The starting design is a nanobody set against a bacterial HicB family antitoxin, part of a type II toxin-antitoxin system.

Target sequence: MKYEKFLVVIEKGPKNFCAYSPDLPGVFTTGKTREETERNMLEALQLHVDGMKADGDKIPRPESSALTMMVEVPTKTEAKKRLEKDKVKPNSWPKLSSRALTSR

Starting nanobody: QVQLQESGGGLVQAGGSLRLSCAASGIALSGSDIAWYRQTPGKQRERIAIIRRNGRISYVDSVKGRFTISRDDAKNTMYLQMNSLIPEDTAVYYCNLFGLYDGWWQLFWGRGTQVTVSS

This is the structural model for those sequences.
Amino acid sequence: MKYEKFLVVIEKGPKNFCAYSPDLPGVFTTGKTREETERNMLEALQLHVDGMKADGDKIPRPESSALTMMVEVPTKTEAKKRLEKDKVKPNSWPKLSSRALTSR
Amino acid sequence: QVQLQESGGGLVQAGGSLRLSCAASGIALSGSDIAWYRQTPGKQRERIAIIRRNGRISYVDSVKGRFTISRDDAKNTMYLQMNSLIPEDTAVYYCNLFGLYDGWWQLFWGRGTQVTVSS
């Protein structure tokens, strides 16, 4: 039995949730709760993939990934101060983390 | 009340072009996912092009390079430019909108417009 992993995004609305996949753009679902939406999305993905296989269509490769990042949310004053400091550091750009850009 | 109305379909010779329009009322295109689907007799409806809320555009392989989805938020209208048409493109074309309406995520469909490509 082979499995594929598809990225699923769940978004909360004011009255319900929705889900979709960047890997399978035609699959959408909703639910009243996050848990219901997850179940509905799995069912929708399975039905969609089953239909594609029955029709002889290629299953798109799952190429999406996701992560979360912590980003500081400064006050307006802090943000302005940071932007001013960035303006006064215009030396050679960029710092050297890639071969193409180590010359800068 | 949300309404989606397609127009611009018709008969065209192979190699030709058509531009489909879908006017929306009752809901804004901005903030929604918008898509075009098509359906041939005896087959399930196929999503062929989509613009996500974040602006990302995707096409199925069979239309990539030939069809272009776009939108005009000021006119609240989405478009499908179809070039290099082949007889296999003959179908009823539907516009589709997925978005928030009255606080609910909902799908809305147009009524469809026929495109016929003659060889």

Numbering runs sequentially along each chain. The nanobody's CDR3 lies along the target's loop and strand from Gly13 to Cys18, with its Phe98 reaching target Phe28 and Thr30. In CDR2, Arg52 rests on target Tyr20 and Arg53 forms a salt bridge with target Glu11, while framework Arg47 covers target Pro25 and Gly26. All structures and binding effects here are computed estimates that await experimental testing.

## Mutant 1

What happens with I50D in CDR2 and L100M in CDR3?

Prediction: The pair is favored by the calculation and becomes the working design. Asp50 only grazes target Pro25, and Met100 lies against target Pro14 as leucine did. Binder Arg52 leaves target Tyr20 and hydrogen-bonds to the backbone of target Pro22. Neither replacement can be credited alone.

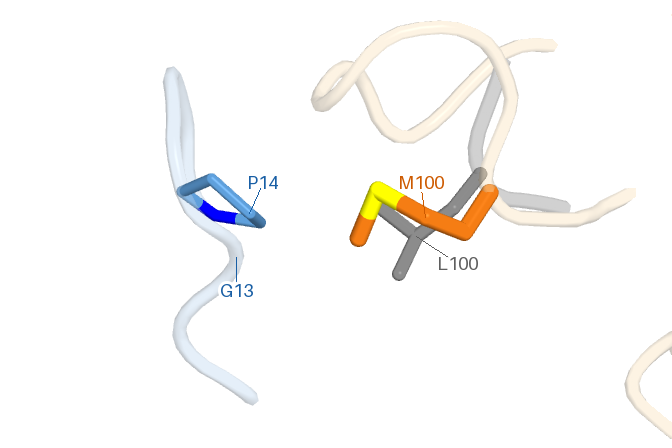
L100M beside target Gly13 and Pro14, with the old side chain gray, the new one orange and the target blue. The close-ups each come from a single predicted structure, whose polar contacts are dashed; the text goes by what most predictions agree on, which may be fewer bonds.

## Mutant 2

How does CDR2 respond to D50R with R52F?

Prediction: The combination is strongly disfavored, and no reliable pose emerges. Phenylalanine cannot make Arg52's hydrogen bond to target Pro22, and Arg50 reverses a charge, so either could be responsible.

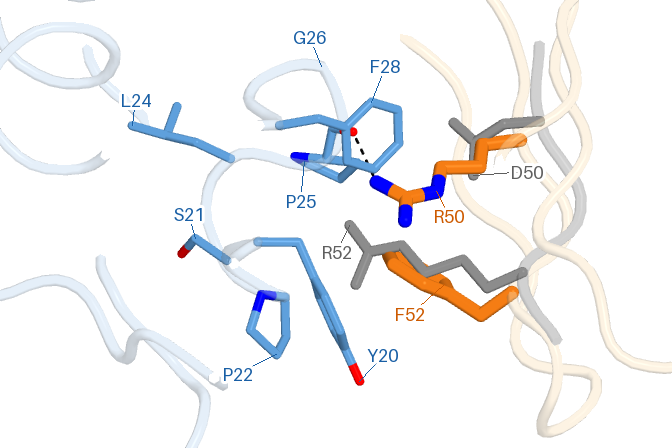
R52F and D50R near target Tyr20, Pro22, Pro25 and Phe28.

## Mutant 3

What does G103R do in CDR3?

Prediction: It is predicted to be harmful. Arg103 keeps the backbone pairing with target Lys15 and adds packing there and on target Pro14. However, binder Asp102 loses its salt bridge and backbone hydrogen bond to that lysine. Glycine may allow a loop shape that positions Asp102.

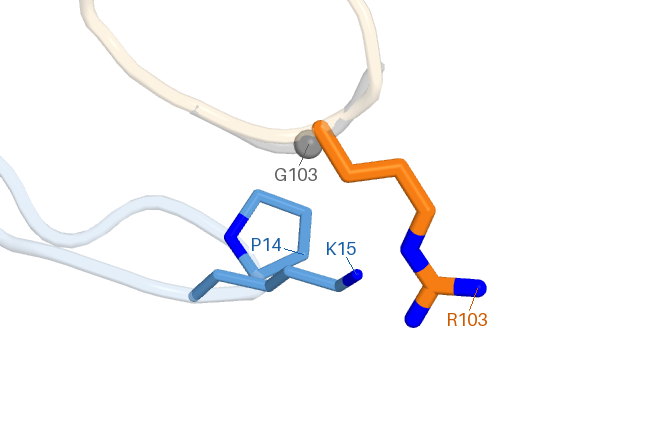
G103R beside target Pro14 and Lys15.

## Mutant 4

What about S58R in CDR2 with L107M in CDR3?

Prediction: The calculation favors them, and both join the working design. Arg58 lies against target Pro25, which serine hardly reached, while Met107 takes over leucine's contact with target Phe28. Binder Arg47 and Arg52 lose hydrogen bonds to the target backbone. The fuller cover of Pro25 may compensate, though neither replacement is tested alone.

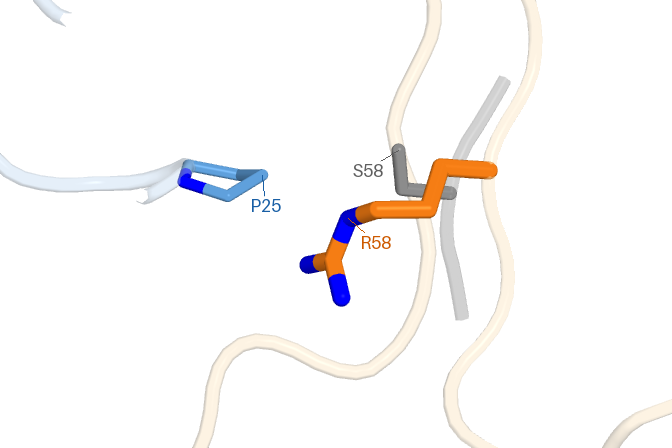
S58R beside target Pro25.

## Mutant 5

What follows from D33W in CDR1?

Prediction: This replacement is predicted to be helpful and is carried forward. Aspartate met only target Phe28, whereas tryptophan spans both Phe28 and Tyr20. Binder Arg53 also gains a hydrogen bond to that tyrosine. A broad ring probably suits this aromatic patch better than a small, charged group.

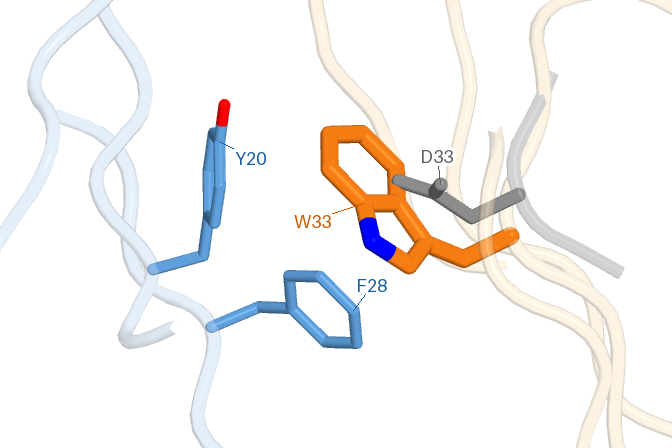
D33W with target Tyr20 and Phe28.

## Mutant 6

How does W33D fare alongside W104Q in CDR3?

Prediction: The pair is predicted to be very harmful. Asp33 leaves target Tyr20 and scarcely reaches Phe28, and binder Arg53 loses its bond to the tyrosine. Gln104 still touches target Lys15 and Asn16, though with a smaller side chain. Both replacements may contribute.

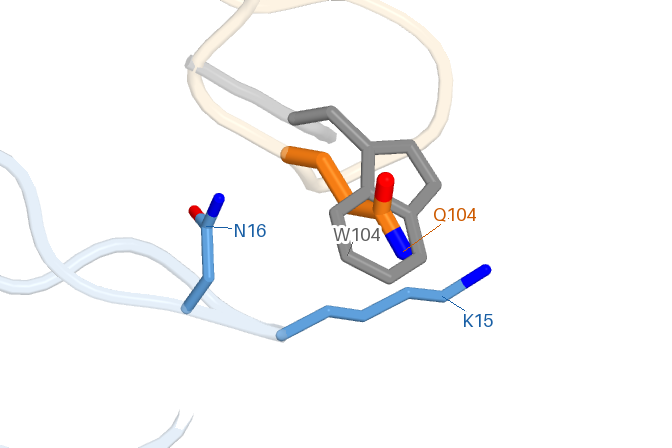
W104Q beside target Lys15 and Asn16.

## Mutant 7

Where do R56Q in CDR2 and W105R in CDR3 lead?

Prediction: They are heavily disfavored, leaving no dependable pose. Arg56 had no stable contact, but Trp105 lay across target Asn16, Phe17 and Cys18 and hydrogen-bonded to the backbone of target Glu11. Losing that ring is the likelier cause, although it is not isolated here.

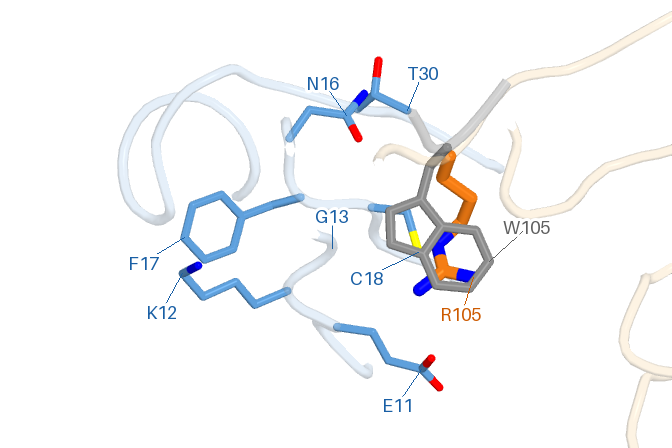
W105R laid onto the working design's pose, near target Glu11, Asn16, Phe17 and Cys18.

## Mutant 8

What is the effect of R53Y in CDR2?

Prediction: The calculation disfavors it. Tyr53 hydrogen-bonds to target Tyr20 and packs against it, but the salt bridge to target Glu11 disappears. Charge pairing appears to be worth more here than added ring contact.

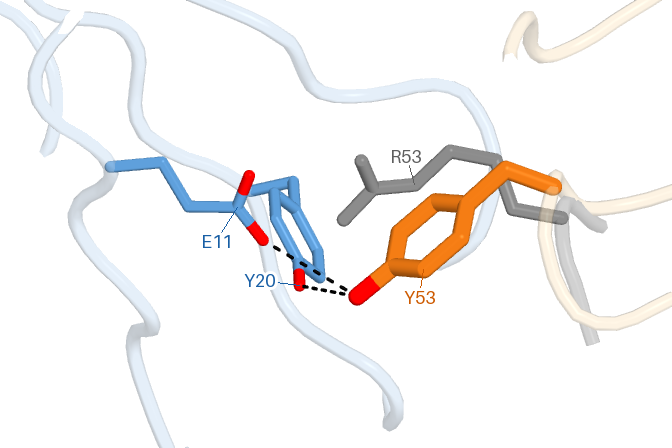
R53Y with target Glu11 and Tyr20.

## Mutant 9

What does D50Y bring to CDR2?

Prediction: It is predicted to be severely harmful. Tyrosine makes fuller contact with target Pro25, but binder Arg58 loses its place there and Arg53 loses its bond to target Tyr20. The ring may crowd its neighbors, or the missing negative charge may have steadied nearby binder arginines.

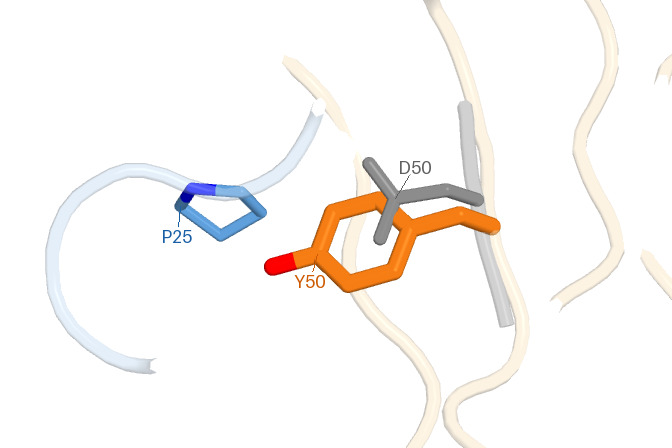
D50Y beside target Pro25.

## Mutant 10

What if W33D and D50I restore the starting residues at these positions?

Prediction: This mutant is strongly disfavored and has no trustworthy pose. It gives up the ring covering target Tyr20 and Phe28, along with the aspartate near target Pro25. The starting design docks with these same residues, so their effect may depend on the other replacements.

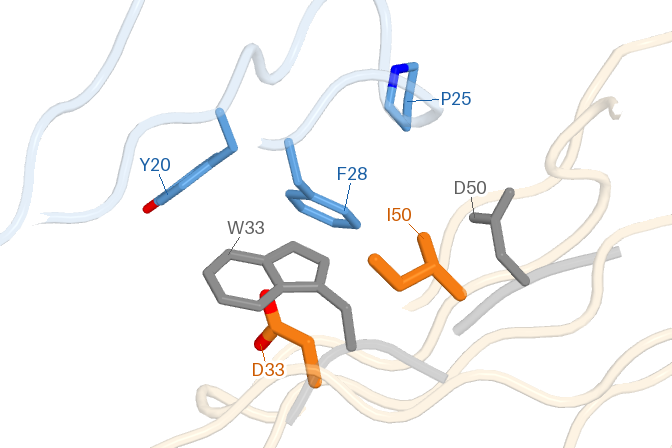
W33D and D50I near target Tyr20, Pro25 and Phe28.

## Mutant 11

How do W105Y and M107F work together in CDR3?

Prediction: Together they are predicted to be harmful. Tyr105 retains tryptophan's packing, extends it to target Gly13 and Glu11, and hydrogen-bonds to that glutamate. Phe107 meets target Phe28 as methionine did. These contacts do not explain the decline.

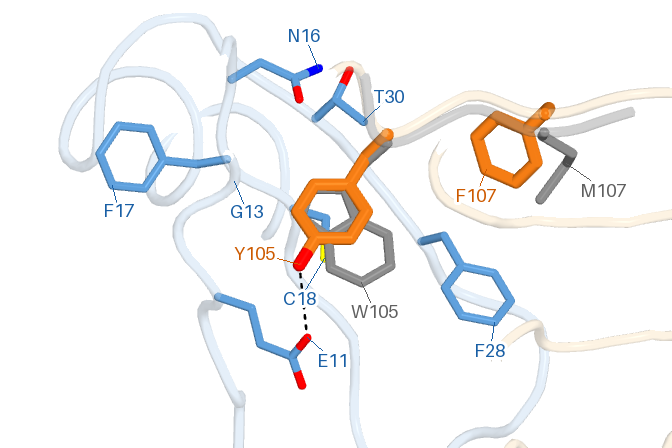
W105Y and M107F with target Glu11, Asn16, Phe17, Cys18 and Phe28.

## Mutant 12

What comes of R53I with G103N?

Prediction: The calculation disfavors them by a wide margin. Ile53 holds neither target Glu11 nor Tyr20. Asn103 touches target Pro14 and Lys15, but binder Asp102 again loses its bonds to the lysine. Arginine at 103 did the same, suggesting a problem with replacing glycine itself.

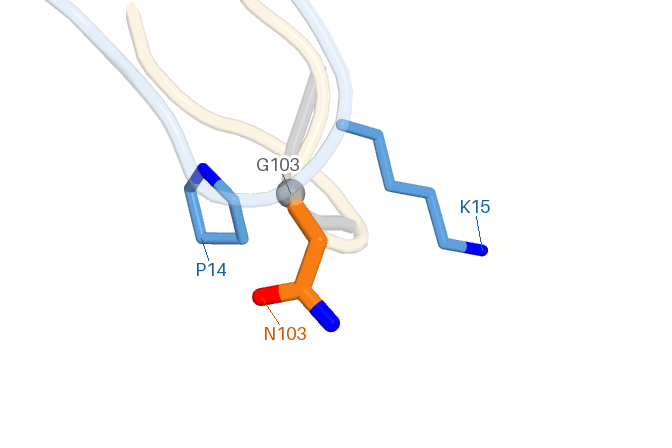
G103N beside target Pro14 and Lys15.

## Mutant 13

What does F98W change in CDR3?

Prediction: It is predicted to be harmful. Tryptophan keeps target Phe28 and Thr30 but loses Cys18, and a new salt bridge from binder Arg56 to target Glu63 does not make up the difference. The smaller ring seems to fit this site better.

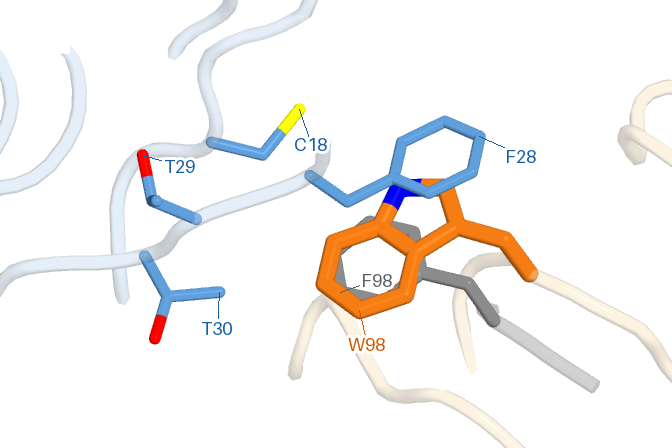
F98W among target Cys18, Phe28, Thr29 and Thr30.

## Mutant 14

How does the design take D50A with M107Q?

Prediction: The pair is strongly disfavored. Ala50 makes no lasting contact, binder Arg58 comes off target Pro25, and polar Gln107 only brushes target Phe28. The blame cannot be divided, but Arg58 slips with both alanine and tyrosine at 50, hinting that aspartate helps position it.

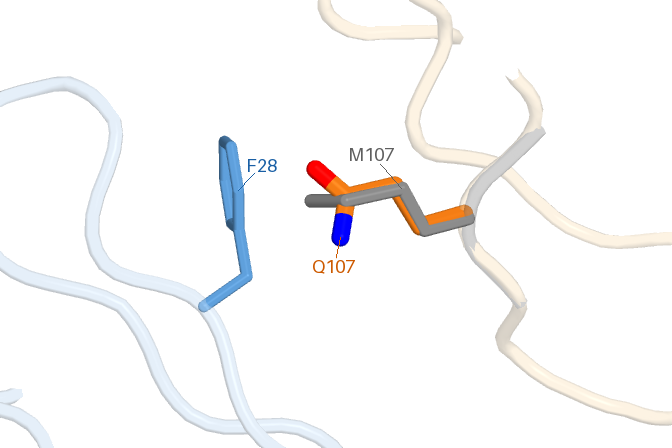
M107Q beside target Phe28.

## Mutant 15

And what does W105Y do alone?

Prediction: It is predicted to be harmless, with no clear gain, so Trp105 stays. Tyrosine covers the same stretch from target Asn16 to Cys18 and hydrogen-bonds to target Glu11. This points to M107F as the liability in mutant 11, at least alongside Tyr105.

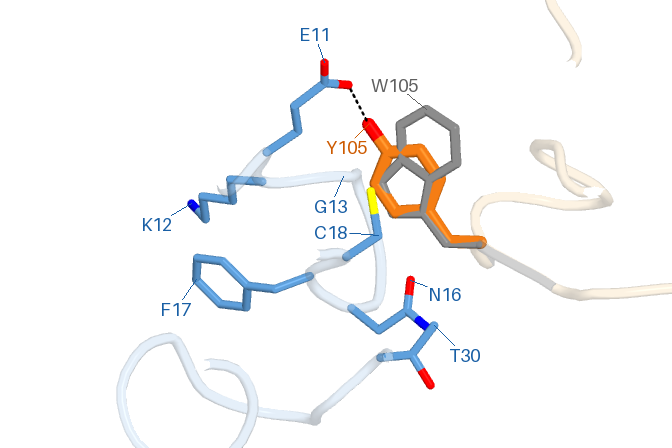
W105Y with target Glu11, Gly13, Asn16, Phe17 and Cys18.

## Mutant 16

What results from W33D with M100L?

Prediction: These reversions are disfavored by the calculation. Leu100 still meets target Pro14. Asp33 touches target Phe28 but abandons Tyr20, and binder Arg53 loses its bond to that tyrosine. Given mutant 5, removing tryptophan probably explains much of the loss.

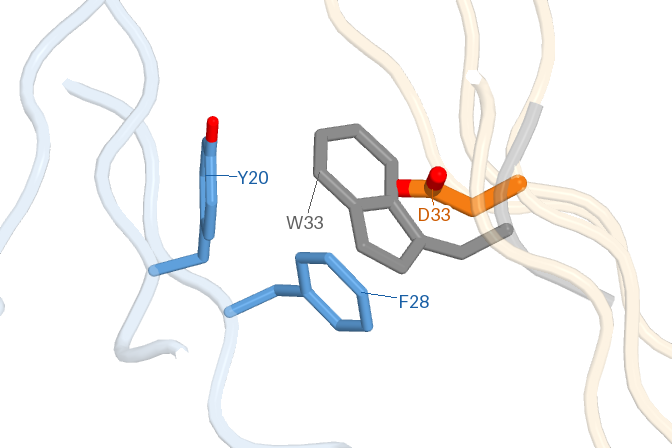
W33D with target Tyr20 and Phe28.

## What the target wants

The best design overall is mutant 5, carrying D33W, I50D, S58R, L100M and L107M. The calculation favors it greatly over the start and models its interface with confidence.

Final nanobody: QVQLQESGGGLVQAGGSLRLSCAASGIALSGSWIAWYRQTPGKQRERIADIRRNGRIRYVDSVKGRFTISRDDAKNTMYLQMNSLIPEDTAVYYCNLFGMYDGWWQMFWGRGTQVTVSS

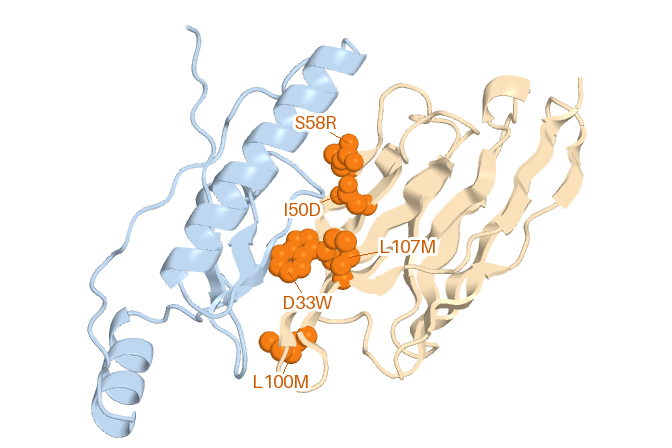
The whole final complex, with the target pale blue, the binder pale orange and the changed side chains as orange spheres.

The predictions favor nonpolar cover around target Tyr20 and Phe28: tryptophan at binder position 33, phenylalanine at 98 and methionine at 107. Along the target's stretch from Pro14 to Cys18, they favor tryptophan or tyrosine at 105 and glycine at 103, with Asp102 pairing with target Lys15. Binder Met100 and Trp104 also pack here, though their separate contributions are untested.

Around these patches, the predictions favor Arg53 linking target Glu11 and Tyr20, with binder Arg47 and Arg58 over target Pro25. Aspartate is preferred at 50 despite hardly touching the target.

They argue against replacing that aspartate or Gly103, removing the charge at 53, enlarging Phe98, or returning to aspartate at 33. More tentatively, they also argue against arginine at 105 and phenylalanine or glutamine at 107. An added contact is a poor trade when it costs a neighbor its hold on the target.